An antibody Fv against a Nif11 domain-containing protein

The binder covered a helical surface of a Nif11 domain-containing protein from Synechococcales, where charged and amide side chains surround hydrophobic ones, with acidic residues along one side. All structures and effects on binding were computed, not measured.

Target sequence: MGKKCTKYEKEKRILQFVQMLSKGAVNSELIRYAADEWGIGKRQAEDYLAEARQVVIDDVNHDRKVVVAEMVHMMKAVMKEGFRTGQLNSVIGAANTLSRVAKL

Starting design: VH: EVQLQQSGPELVRPGASMKISCKASGYRSRYYFMNWVKQSHGKNLEWIGLISPLRGFTSYNQKFKGKATLTVDKSSSTAYMELLSLTSEDSAVYYCARESVLPGGFTYFDYWGQGTTLTVSS VL: QAVVTQESALTTSPGETVTLTCRSSTGAITEGTDVNWVQEKPDHLFTGLIGGMNNRVPGVPARFSGSLIGDKAALTITGAQTEDEAIYFCALLIDEHIVFGGGTKLTVL

This is the structural model for those sequences.
Amino acid sequence: MGKKCTKYEKEKRILQFVQMLSKGAVNSELIRYAADEWGIGKRQAEDYLAEARQVVIDDVNHDRKVVVAEMVHMMKAVMKEGFRTGQLNSVIGAANTLSRVAKL
Amino acid sequence: EVQLQQSGPELVRPGASMKISCKASGYRSRYYFMNWVKQSHGKNLEWIGLISPLRGFTSYNQKFKGKATLTVDKSSSTAYMELLSLTSEDSAVYYCARESVLPGGFTYFDYWGQGTTLTVSS
Amino acid sequence: QAVVTQESALTTSPGETVTLTCRSSTGAITEGTDVNWVQEKPDHLFTGLIGGMNNRVPGVPARFSGSLIGDKAALTITGAQTEDEAIYFCALLIDEHIVFGGGTKLTVL
């Protein structure tokens, strides 16, 4: 018999799926887990799974954006110093890196 | 390796506010609830509340509503607890603790911060 | 408001089996109750041991086990060691709230 689902319980179930996904669980395992442990059907389990996958996607995209932003700032600093000191190879190298990062 | 590193001890005056930090490393902090616990006189534990990184969902022990405010900074993997209008009764050691999932929908508090000692003195 | 009760202190010896108990004032603890056990060693060193009544946190020695005995949650240390001298708290997750017991000081002599 499934438990009544409060807002807290739903949040907890989605986080449980996120944690299972991060450890390599596949869709069929998650759907079976939800049926066994929460007494819910495939449709509702797939809804939770979609939310959990979006959390993982957003987390990965956030980390990527932070890394890209840090790379952009570092490359701009290299270009500024390279122009100041006349090290044009460093300026070109940083510009090439920025071009590759921007094409992500 | 999972680590929860809390900010250092604080000595504050009554009426002030202060914020305790809990920096998570070694895991994806956005995937777990973070709990906060008060330990008074080196023995009694009281649960303060929890925060979820998903949508900033929080739940508080009724005793601490209006006293404590929980937040997270996802970019730095740091959870915060702000304590307001401090009195000597708020002098305690405060911990963050990670909540992890178990089979059957149960949880456990697997990793704890080292604690932050707060002394409120005039 | 639930009150969670534990023995205040217990003494054991290395190699012996000791059982700590945890009781709720608001009702019997059942197999479905989310019971956690936490160990505090000197200088505020907290370590999770058990969650969900009987599930060991990864890395916790096998001598620690959780169970339901009658209407109480129990933490059993089979073959206690001197390093097990600590304070042990049980915690009950009731709805979205957590209630800690008063802690049991275990002395290993």
């Amino acid at each position: 018999m499934g438990k009544k689902c409060t807002k807290y319980e739903k949040e907890k179930r989605i986080l449980q799926f996120v944690q299972m996904l991060s450890k390599g669980a596949v869709n069929s395992e998650l759907i079976r887990y939800a049926a066994d442990e929460w007494g819910i059907g495939k449709r509702q389990a797939e809804d939770y799974l979609a939310e959990a996958r979006q959390v993982v996607i957003d987390d990965v995209n956030h980390d990527r954006k932070v890394v890209v932003a840090e790379m952009v700032h570092m490359m701009k600093a290299v270009m500024k110093e390279g122009f100041r000191t006349g090290q044009l190879n460093s300026v070109i190298g940083a510009a090439n890196t920025l071009s590759r990062v921007a094409k992500l | 390796e999972v680590q929860l590193q809390q900010s250092g001890p604080e000595l504050v005056r009554p009426g002030a506010s202060m914020k305790i930090s809990c920096k998570a490393s070694g895991y994806r902090s956005r995937y777990y609830f973070m709990n906060w616990v008060k330990q008074s006189h080196g023995k009694n534990l009281e649960w303060i509340g929890l925060i979820s990184p998903l949508r900033g969902f929080t739940s508080y022990n009724q005793k601490f509503k209006g006293k404590a405010t929980l937040t997270v900074d996802k970019s730095s993997s740091t959870a915060y607890m702000e304590l307001l209008s401090l009195t000597s009764e708020d002098s305690a050691v405060y911990y963050c603790a990670r909540e992890s999932v178990l089979p059957g929908g149960f949880t456990y508090f697997d990793y704890w911060g080292q604690g932050t000692t707060l002394t409120v003195s005039s | 408001q639930a009150v969670v009760t534990q023995e205040s202190a217990l003494t054991t010896s290395p190699g012996e089996t000791v059982t700590l108990t945890c009781r709720s004032s608001t009702g019997a603890i059942t197999e479905g109750t989310d019971v956690n056990w936490v160990q505090e060693k000197p200088d505020h060193l907290f370590t999770g041991l058990i969650g969900g009544m009987n599930n060991r946190v990864p890395g916790v020695p096998a001598r620690f086990s959780g169970s339901l005995i009658g209407d109480k949650a129990a933490l059993t240390i089979t073959g206690a060691q001197t390093e097990d001298e600590a304070i042990y708290f049980c915690a009950l997750l009731i709805d979205e709230h957590i209630v800690f017991g008063g802690g049991t000081k275990l002395t290993v002599l």

Numbering is sequential along each chain. Initially, heavy-chain CDR-H1 faced target Asp59 and Asp63 and reached across to Leu15, CDR-H2 surrounded target Glu11, and CDR-H3 met target Lys12, Gln16 and Tyr33. Light-chain Glu96 rested against target Tyr8.

1. With heavy-chain R30Y, predicted affinity matched the starting design. Arg30 in CDR-H1 had formed salt bridges with target Asp59 and Asp63, whereas tyrosine simply lay against Asp58 and Asp59. The charge seemed dispensable, perhaps because heavy-chain Arg28 paired with the same acids.

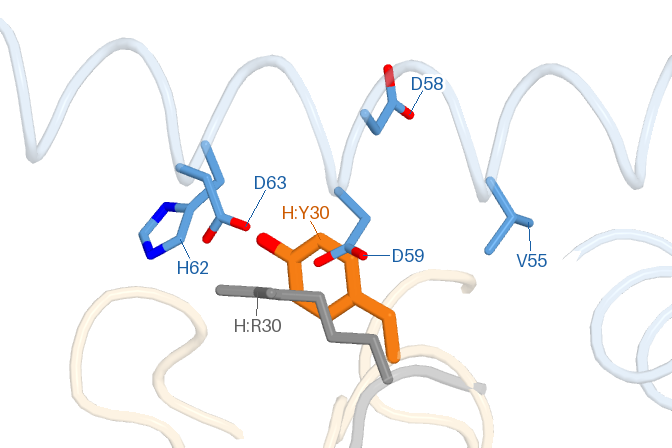
Heavy-chain R30Y near target Asp58, Asp59 and Asp63, with the old side chain gray, the new one orange and target residues blue. Each close-up shows one of several predicted models, with close polar atoms joined by dashes; a bond that most other predictions lack is treated as absent in the text.

2. The verdict on heavy-chain G105F was unchanged predicted binding. This CDR-H3 glycine had made a backbone hydrogen bond to target Lys12. Phenylalanine found no lasting partner, and heavy-chain Gly104 lost its bond to target Tyr33, though new CDR-H2 contacts may have compensated.

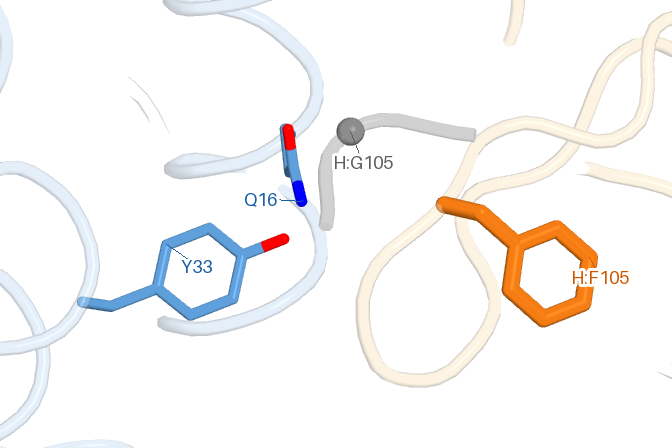
Heavy-chain G105F with target Gln16 and Tyr33.

3. Heavy-chain V101F with light-chain E96M left the modelled hold as it was. In CDR-H3, valine had touched target Gln16, while phenylalanine also reached Lys12, Leu15 and Gln19. Methionine, like glutamate, leaned on target Tyr8. Broader contact brought no evident gain.

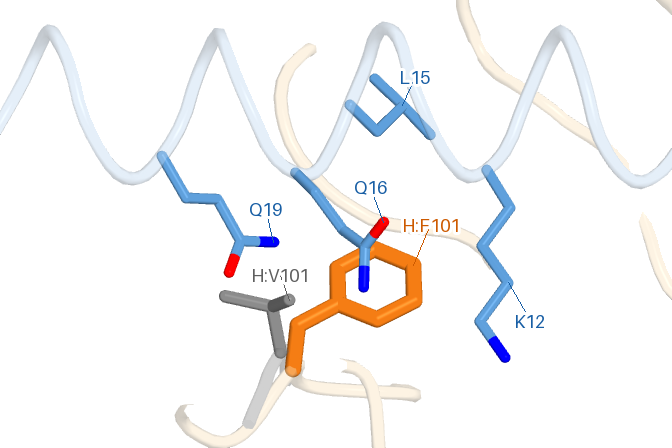
Heavy-chain V101F with target Lys12, Leu15, Gln16 and Gln19.

4. With heavy-chain E99S and P103A, both in CDR-H3, predicted affinity equalled the best design so far. Glu99 had grazed target Tyr8, and serine made no stable contact. Pro103 had brushed target Tyr33, and alanine only skimmed Tyr33 and Gln16, so marginal contacts stayed marginal.

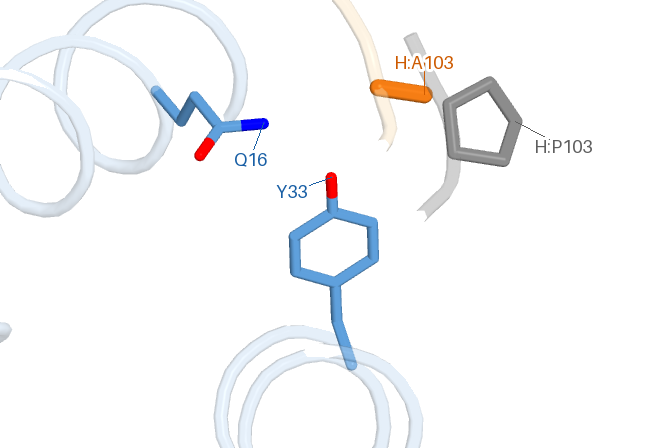
Heavy-chain P103A with target Gln16 and Tyr33.

5. For heavy-chain F57V, the computed verdict was unchanged binding. Valine kept the contacts that this CDR-H2 phenylalanine had made with target Lys7, Tyr8 and Glu11, suggesting that an aromatic ring was unnecessary.

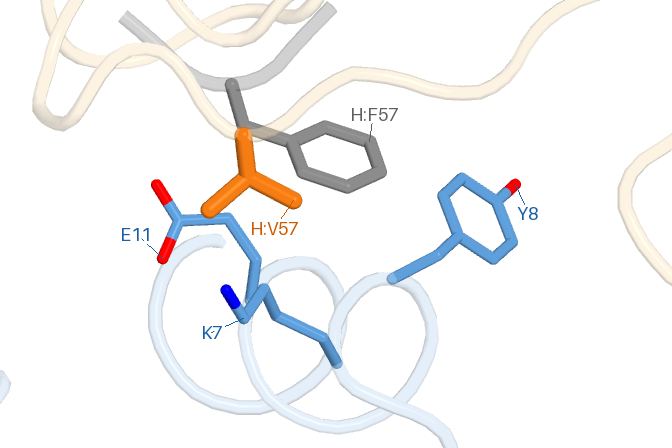
Heavy-chain F57V with target Lys7, Tyr8 and Glu11.

6. Heavy-chain R28K with F57V left the predicted hold about the same. Lysine, also positively charged, preserved arginine's salt bridges from CDR-H1 to target Asp59 and Asp63. Valine retained target Tyr8 and Glu11 but this time missed Lys7.

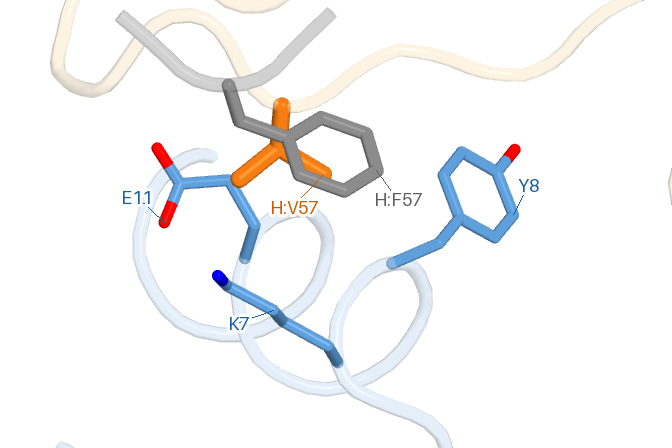
Heavy-chain F57V beside target Lys7, Tyr8 and Glu11.

7. With heavy-chain F33W and L50F, expected affinity matched the best design so far. Tryptophan in CDR-H1 added target Tyr8 to the existing contacts with Glu11, Lys12 and Leu15. Phenylalanine in CDR-H2 met Tyr8 as leucine had. The extra bulk apparently fitted without helping.

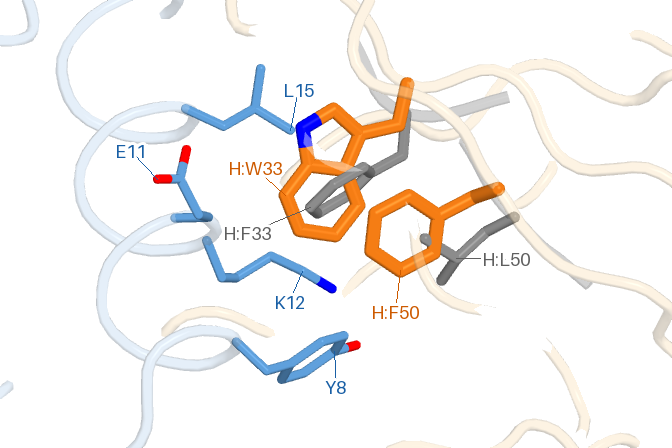
Heavy-chain F33W and L50F with target Tyr8, Glu11, Lys12 and Leu15.

8. The verdict on heavy-chain R30L with light-chain D95L was reduced predicted binding. Arg30 had paired with target Asp59 and Asp63, while Asp95 in CDR-L3 had no regular partner. The variant could not be placed reliably on the target. Leucine suits an acidic patch poorly, but uncharged tyrosine had been tolerated there, so either replacement could have been responsible.

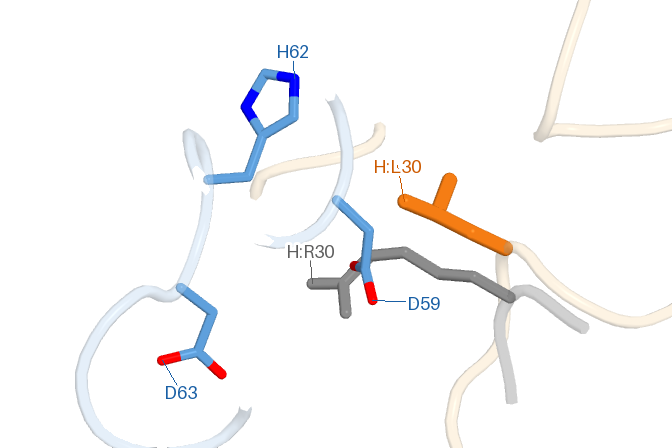
Heavy-chain R30L with target Asp59, His62 and Asp63.

9. Heavy-chain R28N with F57M left the modelled hold as it was. Asparagine traded the salt bridges to target Asp59 and Asp63 for a hydrogen bond to Asp59. Methionine kept target Tyr8 and Glu11 but lost Lys7. A neutral hydrogen-bond donor seemed sufficient at position 28.

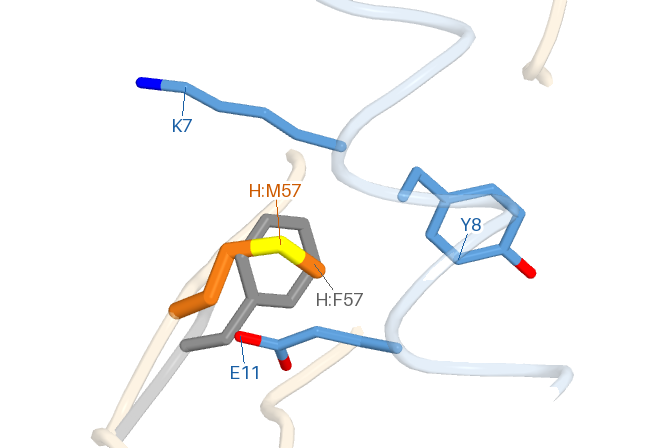
Heavy-chain F57M with target Lys7, Tyr8 and Glu11.

10. With heavy-chain R28T, predicted affinity fell below the best design so far. Arginine's salt bridges to target Asp59 and Asp63 were given up, and no reliable bound arrangement emerged. Short, branched threonine may have been unable to reach Asp59 as arginine, lysine and asparagine had.

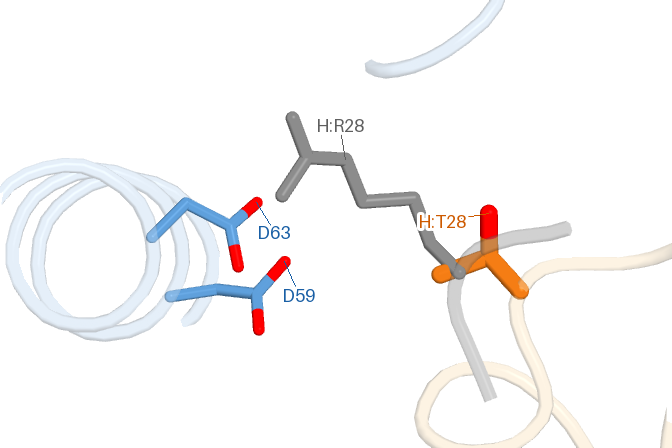
Heavy-chain R28T with target Asp59 and Asp63.

11. The verdict on heavy-chain P103L was improved predicted binding. Proline had only brushed target Tyr33, but leucine settled against Gln16, Gln19 and Met20. Heavy-chain Gly104 gained a backbone hydrogen bond to target Gln16, and heavy-chain Glu99 bonded to target Tyr8, although CDR-H1 lost some contacts. Leucine probably covered nonpolar surface that proline and alanine could not reach. This variant became the best design so far.

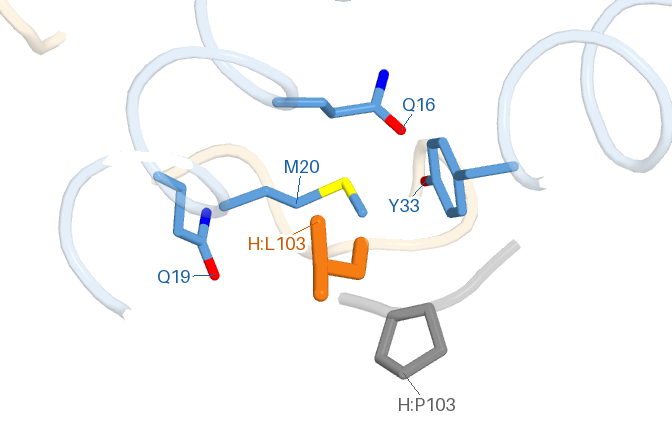
Heavy-chain P103L with target Gln16, Gln19, Met20 and Tyr33.

12. Heavy-chain L103Y with light-chain L93I left the predicted hold level with the new best design. Tyrosine exchanged leucine's patch for target Tyr33, and CDR-L3 position 93 lost its faint contact with target Tyr8. CDR-H3 shed backbone bonds to target Gln16 and Gln19, possibly offset by the ring's contact and CDR-H1 regaining Gln19. Leucine was kept at both positions.

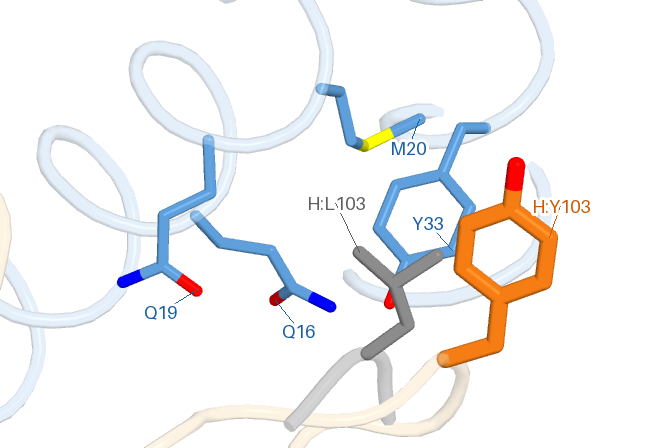
Heavy-chain L103Y with target Gln16, Gln19, Met20 and Tyr33.

13. With heavy-chain L103I and light-chain E96S, predicted affinity decreased relative to the best design so far. Isoleucine also moved to target Tyr33, and CDR-H3 lost backbone bonds to target Gln16. Serine still touched target Tyr8, as glutamate had. Branching near the backbone may have suited the loop poorly, but neither replacement was tested alone.

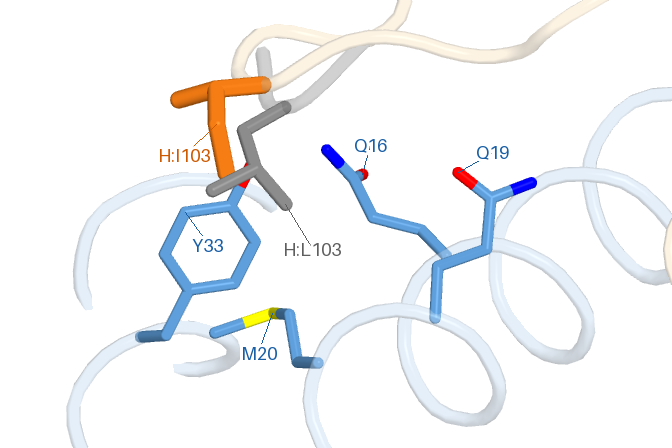
Heavy-chain L103I with target Gln16, Gln19, Met20 and Tyr33.

14. For heavy-chain F57I with T58I, the computed verdict was improved binding. Ile57 kept only target Lys7, giving up Tyr8 and Glu11, and position 58 made no steady contact before or after. Nearby, heavy-chain Leu54 and Arg55 gained backbone hydrogen bonds to target Glu11. The pair may have reseated CDR-H2, and both replacements were carried forward.

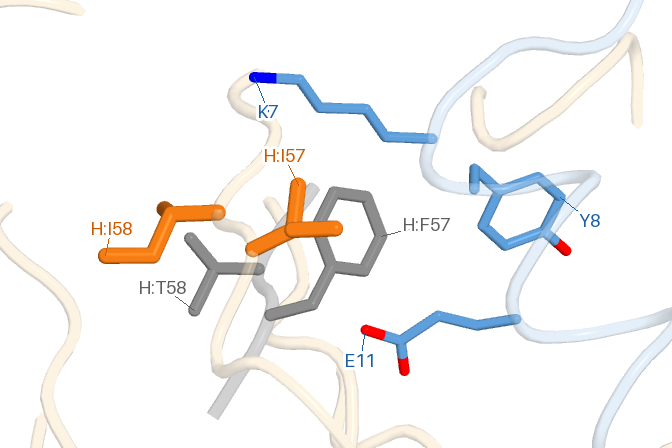
Heavy-chain F57I and T58I with target Lys7, Tyr8 and Glu11.

15. Heavy-chain S29F with Y32H left the predicted hold tighter than in the best design so far. Neither CDR-H1 position consistently touched the target before or after. However, heavy-chain Tyr31 and Phe33 recovered contacts with target Val55 and Leu15, respectively, while heavy-chain Leu54 lost its bond to target Glu11. An indirect effect on loop shape was plausible, and both replacements were kept.

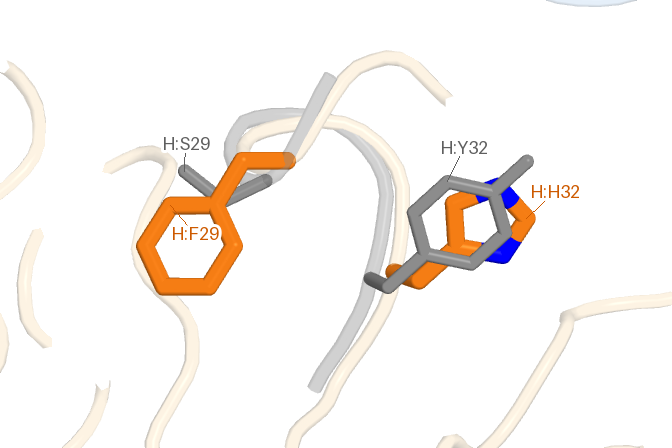
Heavy-chain S29F and Y32H, with no target residue close enough to be drawn.

16. With heavy-chain L102I and light-chain L93W, expected affinity dropped below the best design so far. Isoleucine in CDR-H3 grazed target Gln16 as leucine had, and tryptophan made fuller contact with target Tyr8. Meanwhile, heavy-chain Leu103 lost target Gln16, Gln19 and Met20, suggesting that one or both replacements disturbed the loop.

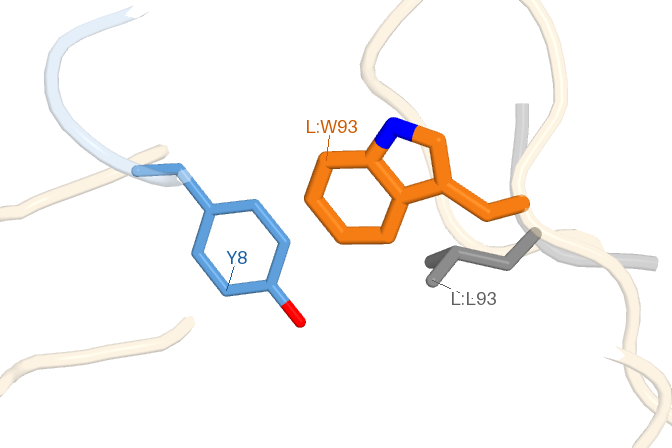
Light-chain L93W with target Tyr8.

17. The verdict on heavy-chain T107P with light-chain L93W was greatly reduced predicted binding. Like their predecessors, proline only skimmed target Tyr8 and Lys12, and tryptophan only skimmed Tyr8. Heavy-chain Val101 lost its backbone bond to target Gln19, but other bonds formed, so the contacts did not explain so large a fall. Proline may have strained CDR-H3.

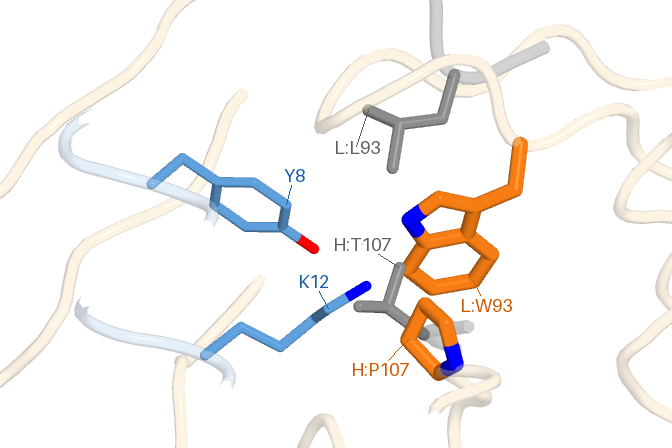
Heavy-chain T107P and light-chain L93W with target Tyr8 and Lys12.

The best design overall was variant 15, carrying heavy-chain S29F, Y32H, F57I, T58I and P103L. Its predicted binding was far better than at the start, with moderate confidence in the interface.

Final design: VH: EVQLQQSGPELVRPGASMKISCKASGYRFRYHFMNWVKQSHGKNLEWIGLISPLRGIISYNQKFKGKATLTVDKSSSTAYMELLSLTSEDSAVYYCARESVLLGGFTYFDYWGQGTTLTVSS VL: QAVVTQESALTTSPGETVTLTCRSSTGAITEGTDVNWVQEKPDHLFTGLIGGMNNRVPGVPARFSGSLIGDKAALTITGAQTEDEAIYFCALLIDEHIVFGGGTKLTVL

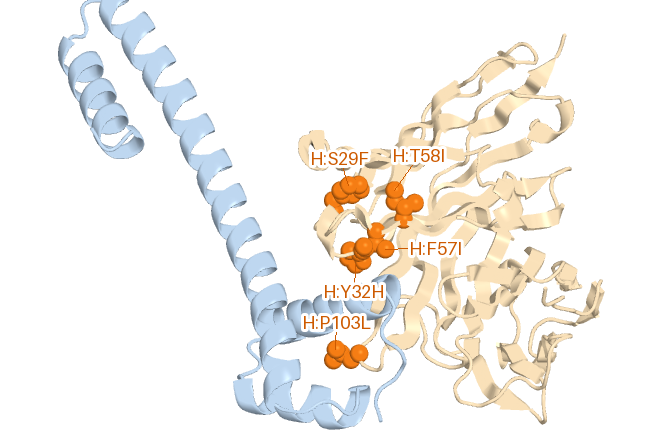
The final complex, with the target pale blue, the binder pale orange and side chains differing from the start as orange spheres.

The predictions favored a binder that met each part of this surface with suitable chemistry. At target Asp59 and Asp63, they favored a basic residue or a donor able to reach Asp59 at heavy-chain position 28, supported by Arg30 and Tyr31. Heavy-chain Tyr31, Phe33 and Leu54 supplied nonpolar cover for target Leu15, Val18 and Val55, while Ser52 and Arg55 gave target Glu11 polar partners. At target Gln16, Gln19 and Met20, the favored residue was heavy-chain Leu103, the only replacement that improved predicted binding when tested alone, flanked by CDR-H3 backbone hydrogen bonds. Heavy-chain Ile57 with Ile58, and Phe29 with His32, were favored as pairs, probably for loop shape.

The predictions argued against heavy-chain Thr28 and, as combinations, heavy-chain Leu30 with light-chain Leu95, heavy-chain Ile103 with light-chain Ser96, and light-chain Trp93 with heavy-chain Ile102 or Pro107. Adding aromatic bulk around target Tyr8 brought no predicted gain.